An asparagine in a short loop between helices is the landmark of this site on a LuxR family transcriptional regulator from Cohnella. Our starting nanobody (VHH) surrounded it with side chains from two binding loops and the framework, while also reaching across the neighboring helices. No binding was measured: every structure and outcome here came from computational prediction.

Target: MTKVVREGIAMEKWITDLFEKFGLTNRELEVATLIIVKGYSNKELAEILHISEKTVKNHVANFFAKMNIGNIRQLMALCMASLASDASRRSA

Starting binder: QVQLVESGGGLVQAGASLRLSCAASGSISSSDILQMGWYRQAPGKQRELVAAILSLTGDTNYADSVKGRFTISRDRAKNMVYLQMNSLKPEDTAVYYCNFYYQSSEGVSTSWGQGTQVTVSS

Predicted complex (target, then binder):
Amino acid sequence: MTKVVREGIAMEKWITDLFEKFGLTNRELEVATLIIVKGYSNKELAEILHISEKTVKNHVANFFAKMNIGNIRQLMALCMASLASDASRRSA
Amino acid sequence: QVQLVESGGGLVQAGASLRLSCAASGSISSSDILQMGWYRQAPGKQRELVAAILSLTGDTNYADSVKGRFTISRDRAKNMVYLQMNSLKPEDTAVYYCNFYYQSSEGVSTSWGQGTQVTVSS
Repeated sequence: MTKVVREGIAMEKWITDLFEKFGLTNRELEVATLIIVKGYSNKELAEILHISEKTVKNHVANFFAKMNIGNIRQLMALCMASLASDASRRSA
Repeated sequence: QVQLVESGGGLVQAGASLRLSCAASGSISSSDILQMGWYRQAPGKQRELVAAILSLTGDTNYADSVKGRFTISRDRAKNMVYLQMNSLKPEDTAVYYCNFYYQSSEGVSTSWGQGTQVTVSS
């Protein structure tokens, strides 16, 4: 992981690559990243992104389906597994 | 690259059971496998998820049409994934494919098996 992290939006390339491999759109990637990094609720995401809470829920449902997961805990588990494997391979 | 080989398909009557297996060939660490899954494709239809399992935690997700009848499991030590299919229906007739997502030196990669035919007669 780099020492430079922008608040709420910047991510390591490994997690962007993970989300893109599962086929997330740019908007879905943005929503998923904010959930992981900032822990925003659907309501907070709606406010920040200037979209309806229903639209946020649709983005979340869509990327859960693409990633074959059912909840935020499983999202975190998948991200943690990818991070751990990537870190081990870098041997840094 | 990682190659996947399915087995266990066949022709059975409605109500029967089958167990599919999928093995990763080649050298891959079990810690690099992120997710394993089974998809199916019937003639004229799009490939659809049947079941997926997170390799590290064992958490599962199922298509609604198979919940309660199918069980996905994995053996991390052998880099294998299984699908136990009970109470089979003619609607389950399809080619079943296994799929792995895994970390490689090039980033996250995915591999698909060649598929195994499951045919359920009434």

Numbering runs sequentially along each chain and follows no antibody scheme. The landmark is the target's Asn68. Throughout, mutated residues belong to the binder, and the partners they contact belong to the target.

## Round 1: An acid and an aromatic

Asp59Gln changed a CDR2 residue that formed a salt bridge with Arg73 and rested against Gln74. Tyr101Trp enlarged a CDR3 ring lying on Lys21 and Phe22. Binding-wise, the variant was predicted to be improved, and it became the current lead.

Gln59 gave up the salt bridge but stayed against Gln74, while Trp101 kept both partners. The binder's Leu54 gained contact with Leu78 and its Val108 a backbone hydrogen bond to Lys21, though a few contacts elsewhere disappeared. The larger ring may cover Phe22 and the lysine's hydrocarbon stem better, but neither mutation was tested alone.

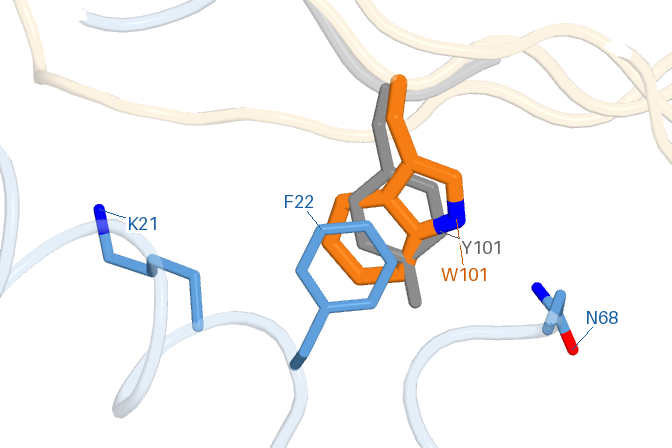
Tyr101Trp, with the old side chain in gray, the new one in orange, and target residues Lys21, Phe22 and Asn68 in blue. Only one of the repeated predictions is pictured each time, with dashes for its possible hydrogen bonds; only those that persist from model to model count as bonds in the text.

## Round 2: Two threonines and a leucine

Leu54Thr altered a contact with Gln74 and Leu78, Gln59Thr another with Gln74, and Gly107Leu a CDR3 position that grazed Asp17 and Lys21. Carrying these mutations, the binder was expected to attach far less firmly. No reliable pose emerged. Threonine may be too short and polar to cover Leu78, or leucine too bulky at 107.

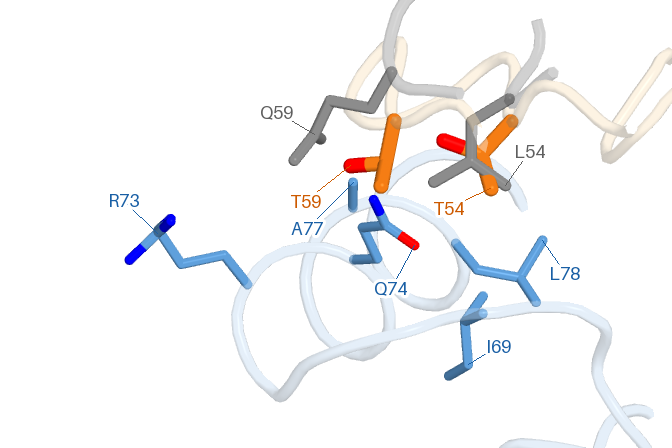
Leu54Thr and Gln59Thr overlaid on the lead's pose, near target Arg73, Gln74 and Leu78.

## Round 3: Conservative swaps

Leu54Ile reshaped the side chain on Gln74 and Leu78. Thr60Ser trimmed a residue whose backbone hydrogen-bonded to Gln74, and Ser105Asn lengthened one that just brushed Arg89. Relative to the current lead, the trio seemed to favor complex formation in the model, and all three were carried forward.

Ile54 added Ala77 to its partners, Ser60 kept the backbone bond, and Asn105 hydrogen-bonded to Arg89. The binder's Gln35 lost its packing against Asn68 but remained hydrogen-bonded to it. A better hydrophobic fit and an amide long enough to reach the arginine could both have helped.

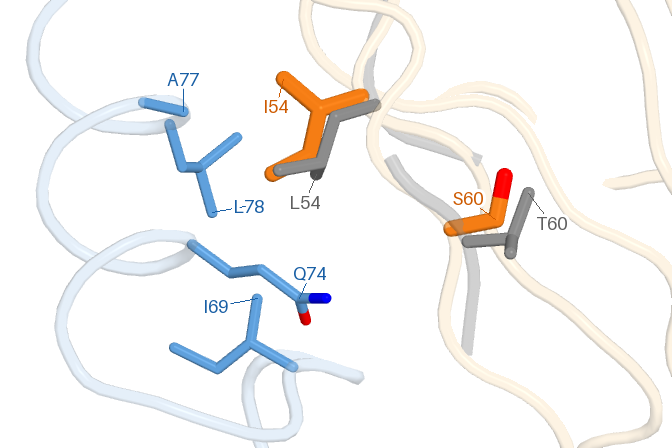
Leu54Ile and Thr60Ser beside target Gln74, Ala77 and Leu78.

## Round 4: Three amides

Gln35Tyr replaced a CDR1 residue hydrogen-bonded to Asn68 and the Met67 backbone. Asn61Gln extended one that bonded to the Asn68 backbone and nestled against Asn68 and Ile69. Gln103Glu put a charge on a residue touching Arg89. These mutations sharply weakened predicted affinity, leaving no trustworthy pose. Hydrogen bonds depend on distance and angle, so the target loop may not accommodate longer partners.

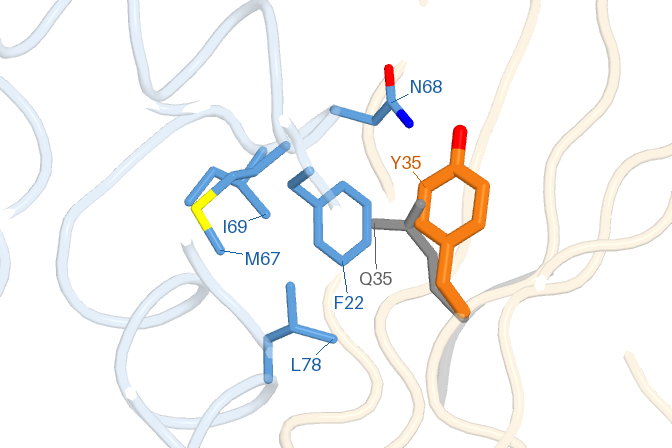
Gln35Tyr overlaid on the lead's pose, near target Phe22, Met67 and Asn68.

## Round 5: Larger side chains

Leu56Tyr changed the CDR2 residue covering Met80 and Ala81. It came with Ser60Lys, at the backbone bond to Gln74, and Gly107Thr, at the edge of Asp17 and Lys21. For binding, the variant was predicted to be severely impaired, and the model could not place it confidently. All three added bulk, so crowding is plausible.

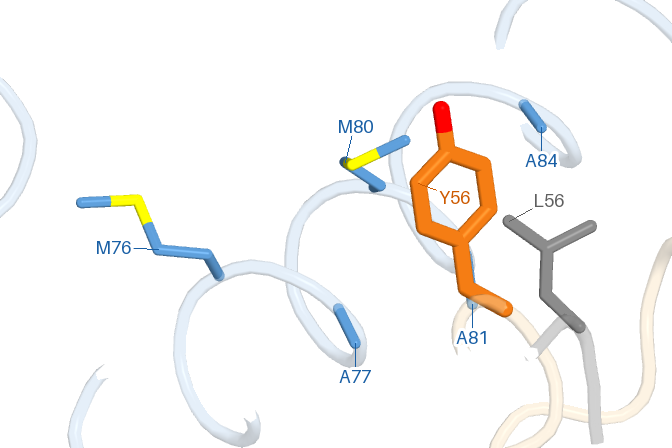
Leu56Tyr overlaid on the lead's pose, near target Ala77, Met80 and Ala81.

## Round 6: Rings in CDR1

Asp32Tyr replaced an acid that hydrogen-bonded to Ser85 and formed a salt bridge with Arg89. Gln35Phe replaced the amide bonded to Met67 and Asn68. With this pair, the binder was expected to hold on much less firmly, and its pose was uncertain. Phenylalanine lacks the amide's hydrogen-bonding groups and tyrosine lacks the acid's charge, so two polar anchors were probably lost.

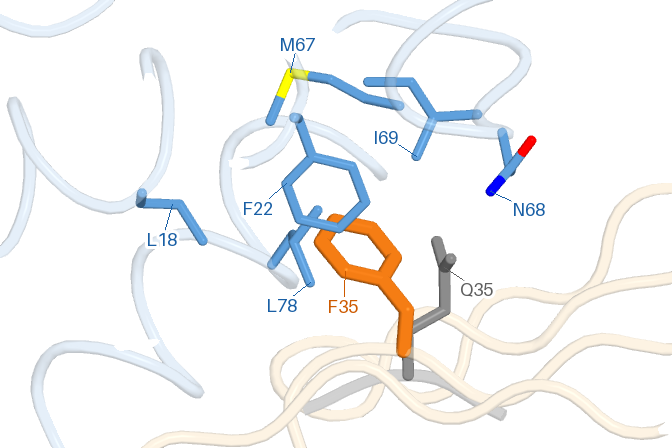
Gln35Phe overlaid on the lead's pose, near target Phe22, Met67 and Asn68.

## Round 7: Along CDR2

Ala52Val enlarged a residue with only a glancing contact to Asn68. Thr57Asp altered one lying on Ala77, and Ser60Arg the one whose backbone bonded to Gln74. Compared with the current lead, the set appeared to strongly disfavor the modelled complex, with no dependable pose. A charge against alanine's methyl group could be costly, as could another long side chain at 60.

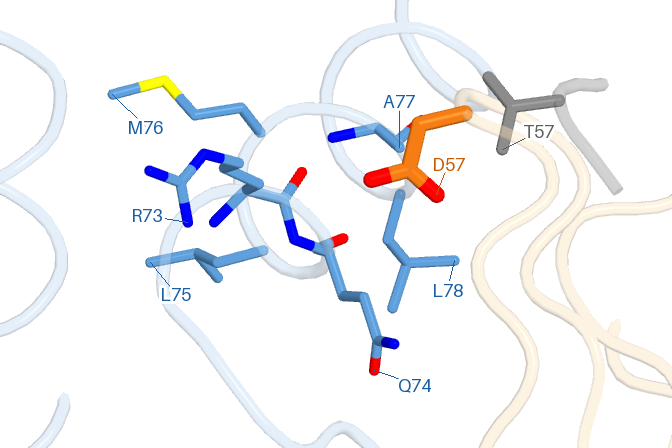
Thr57Asp overlaid on the lead's pose, near target Arg73, Gln74 and Ala77.

## Round 8: Around Arg89

Asp32Thr changed the partner of Ser85 and Arg89. Gln103His and Ser104Glu changed residues that, respectively, leaned on and skimmed Arg89. Together they greatly reduced computed affinity.

Thr32 still bonded to Ser85, but the salt bridge was gone, and Glu104 hardly reached Arg89. His103 hydrogen-bonded to Ser85, touched Asp86 and made a backbone bond to Arg89. The binder also lost Leu56's contact with Met80 and Glu106's backbone bond to Lys21. The new contacts apparently did not make up for these losses.

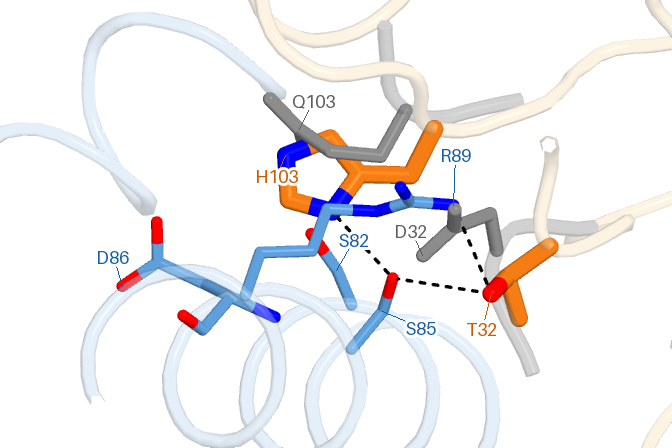
Gln103His and Asp32Thr beside target Ser85, Asp86 and Arg89.

## Round 9: One change in each loop

Ser31Leu sat at the fringe of Ser85 and Ser88, Leu56Val on Met80 and Ala81, and Asn105Tyr at a hydrogen bond to Arg89. Predicted binding was badly impaired, without a credible pose. Valine may fall short of Met80, and tyrosine is unlikely to reproduce asparagine's bonding geometry.

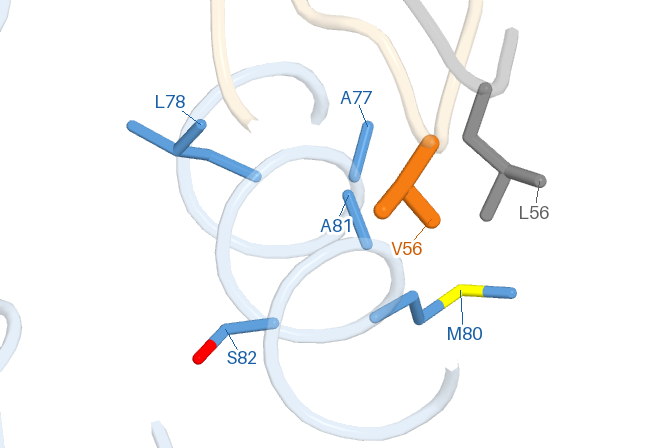
Leu56Val overlaid on the lead's pose, near target Met80 and Ala81.

## Round 10: Proline and glycine

Ser31Leu returned beside Ser85 and Ser88, now with Leu56Pro at the Met80 and Ala81 contact and Ser60Gly at the Gln74 bond. This binder was expected to attach far more loosely, and its placement was unresolved. Proline restricts a backbone and glycine frees it, so either might have reshaped CDR2.

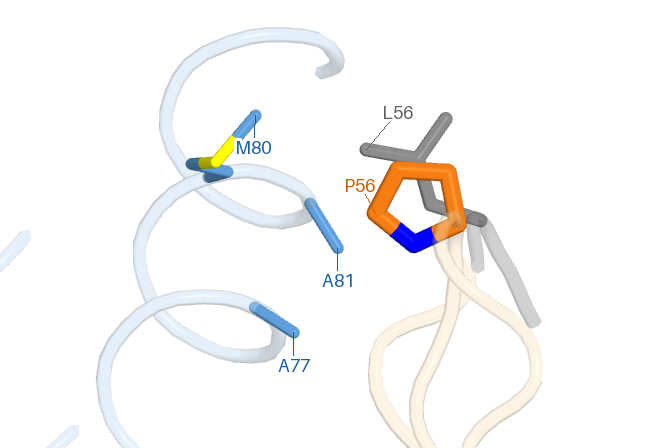
Leu56Pro overlaid on the lead's pose, near target Ala77, Met80 and Ala81.

## Round 11: Two alanines

Ser104Ala and Gly107Ala changed CDR3 residues that scarcely touched the target, the first near Arg89 and the second near Asp17 and Lys21. Against the current lead, the pair seemed to heavily disfavor complex formation, and the prediction gave no firm pose. Such light contacts do not explain this. The loop may need a backbone shape that glycine adopts most easily.

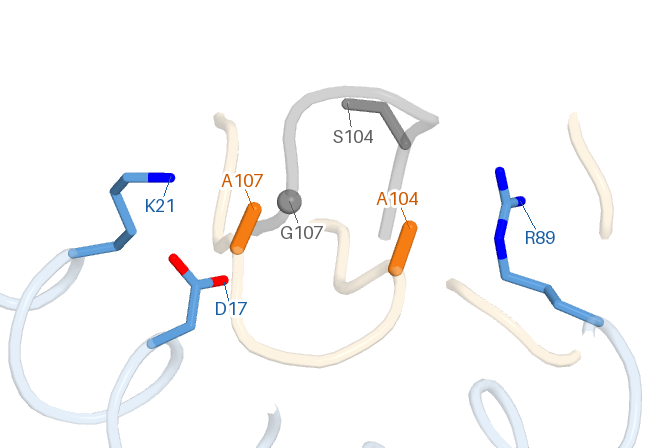
Gly107Ala and Ser104Ala overlaid on the lead's pose, near target Asp17, Lys21 and Arg89.

## Round 12: Polar replacements

Asn61Tyr put a ring where the amide met Asn68 and Ile69. Ser31Gln and Gly107Ser changed marginal contacts, with Ser85 and Ser88 and with Asp17 and Lys21 respectively. Modelled affinity fell steeply, and no convincing pose was found. Tyrosine may crowd the target loop, though losing Gly107 is again a suspect.

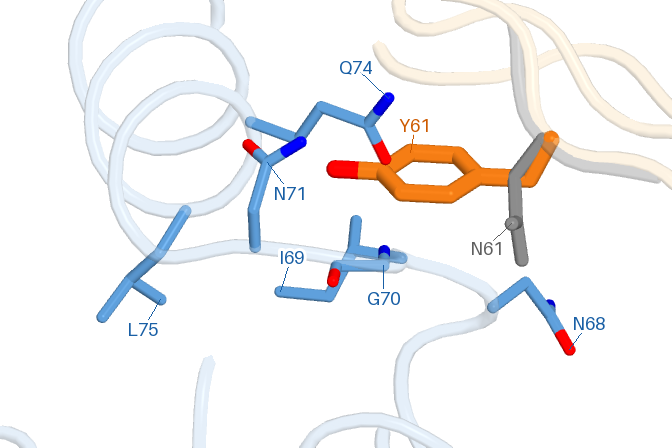
Asn61Tyr overlaid on the lead's pose, near target Asn68, Ile69 and Gly70.

## Round 13: Across the central face

Gln35Ser shortened the partner of Met67 and Asn68. Ile54Asn made the contact with Gln74, Ala77 and Leu78 polar, and Trp101Val removed the ring from Lys21 and Phe22. In binding terms, the variant was predicted to be far worse.

The nanobody adopted a different pose. Ser35 bonded to His50 and the Ile48 backbone, Asn54 bonded to Glu30, and Val101 lay against Glu47 and Ile48. Changing three central contacts probably left too little to hold the original arrangement.

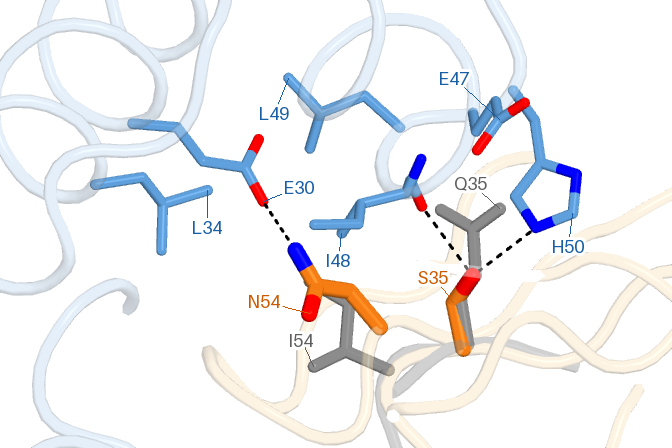
Gln35Ser and Ile54Asn near target Glu30, Ile48 and His50, with the earlier binder overlaid on the new pose.

## Round 14: Two aspartates

Ser31Asp added a charge at the margin of Ser85 and Ser88, and Asn105Asp added another at the hydrogen bond to Arg89. So charged, the binder was expected to grip much less firmly, with no well-defined pose. The contacts offer little explanation, since aspartate usually suits arginine. Repulsion from the binder's own Asp32 and Glu106 is one possibility.

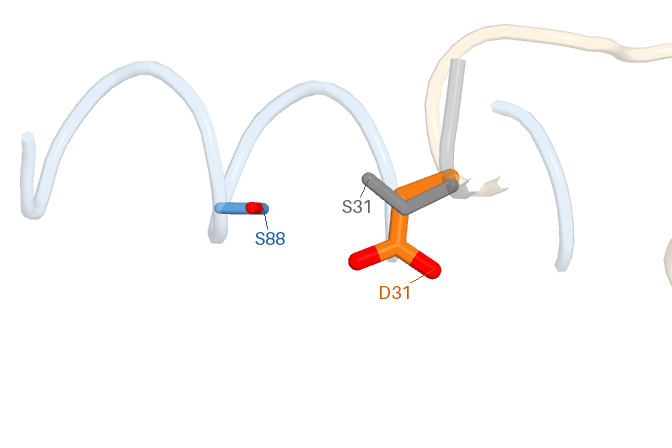
Ser31Asp overlaid on the lead's pose, near target Ser88.

## Round 15: Both ends of the site

Asp32Tyr replaced the partner of Ser85 and Arg89, Asn61Arg that of Asn68 and Ile69, and Asn105Thr the amide bonded to Arg89. Relative to the current lead, the combination seemed to greatly disfavor the predicted complex.

Tyr32 settled on Ala81, Ala84 and Ser85, and Thr105 only grazed Arg89. Arg61 stayed on the loop but bonded to the Ile69 backbone instead. The binder's Gln103 gained a bond to Ser82, while its Glu106 and Val108 lost backbone bonds to Lys21 and Asp17 respectively. Releasing Arg89 and loosening CDR3 probably outweighed the gains.

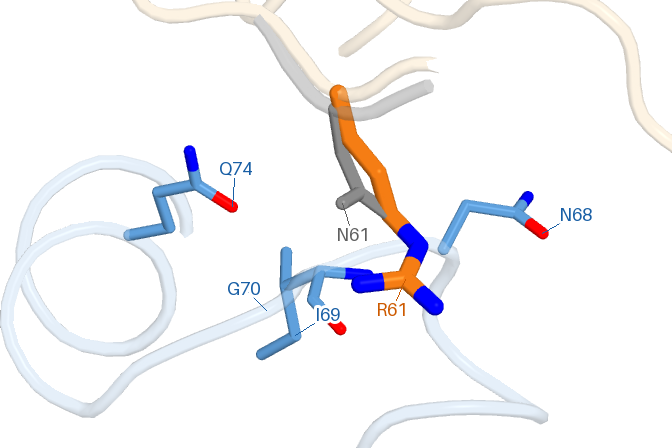
Asn61Arg beside target Asn68, Ile69 and Gln74.

## Round 16: Hydrophobic substitutions

Leu34Ile reshaped the contact with Ala81 and Ser82, Leu56Phe enlarged the one with Met80 and Ala81, and Asn61Leu removed the amide facing Asn68 and Ile69. These mutations markedly weakened predicted affinity, and the pose remained in doubt. Leucine's side chain cannot hydrogen-bond to the loop, and the other replacements may fit the helix poorly.

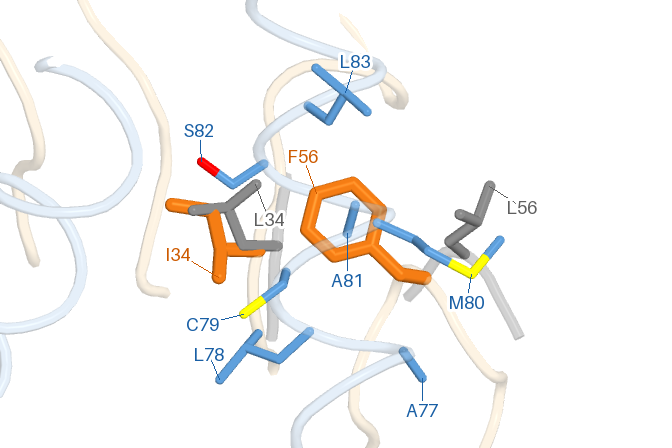
Leu34Ile and Leu56Phe overlaid on the lead's pose, near target Met80, Ala81 and Ser82.

## What the predictions favor

The best design overall came from round 3. It carried Leu54Ile, Asp59Gln, Thr60Ser, Tyr101Trp and Ser105Asn, outranked the starting binder, and had a confidently predicted interface.

Final binder: QVQLVESGGGLVQAGASLRLSCAASGSISSSDILQMGWYRQAPGKQRELVAAIISLTGQSNYADSVKGRFTISRDRAKNMVYLQMNSLKPEDTAVYYCNFWYQSNEGVSTSWGQGTQVTVSS

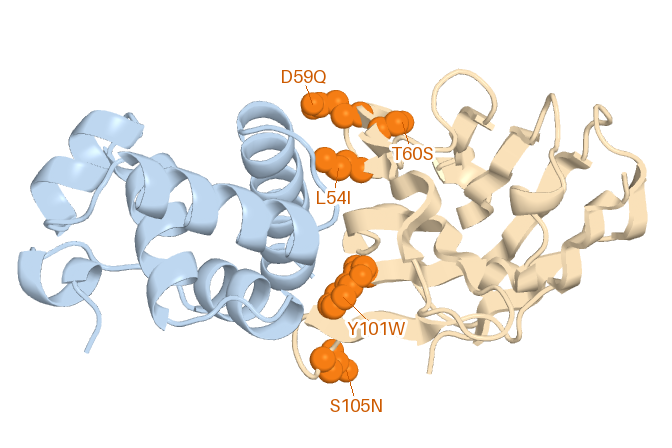
The final complex, with the target in pale blue, the binder in pale orange, and side chains that differ from the start as orange spheres.

Because mutations came in groups, each position's preference is an inference. At the target's Asn68 loop, the predictions favor well-placed hydrogen bonds from the binder's Gln35, Tyr39 and Asn61, with its Leu49 packed alongside. The helical face from Ala77 to Ala81 suits medium aliphatic side chains, supplied by the binder's Leu34, Ile54 and Leu56. The target's Gln74 takes a neutral Gln59 and a backbone bond from a small Ser60, and a salt bridge to its Arg73 appears dispensable.

At the flanks, the models favor a large aromatic at 101 over the target's Lys21 and Phe22, and backbone bonds from the binder's Glu106 and Val108 to that same helix. The target's Arg89 is best met by an acid at 32 and a neutral amide at 105.

The predictions argue against replacing the amides at 35 and 61, removing the charge at 32, resizing Leu56, or placing long basic residues at 60. Even light contacts deserve caution: every variant that changed the binder's Ser31 or Gly107 fared much worse in the model.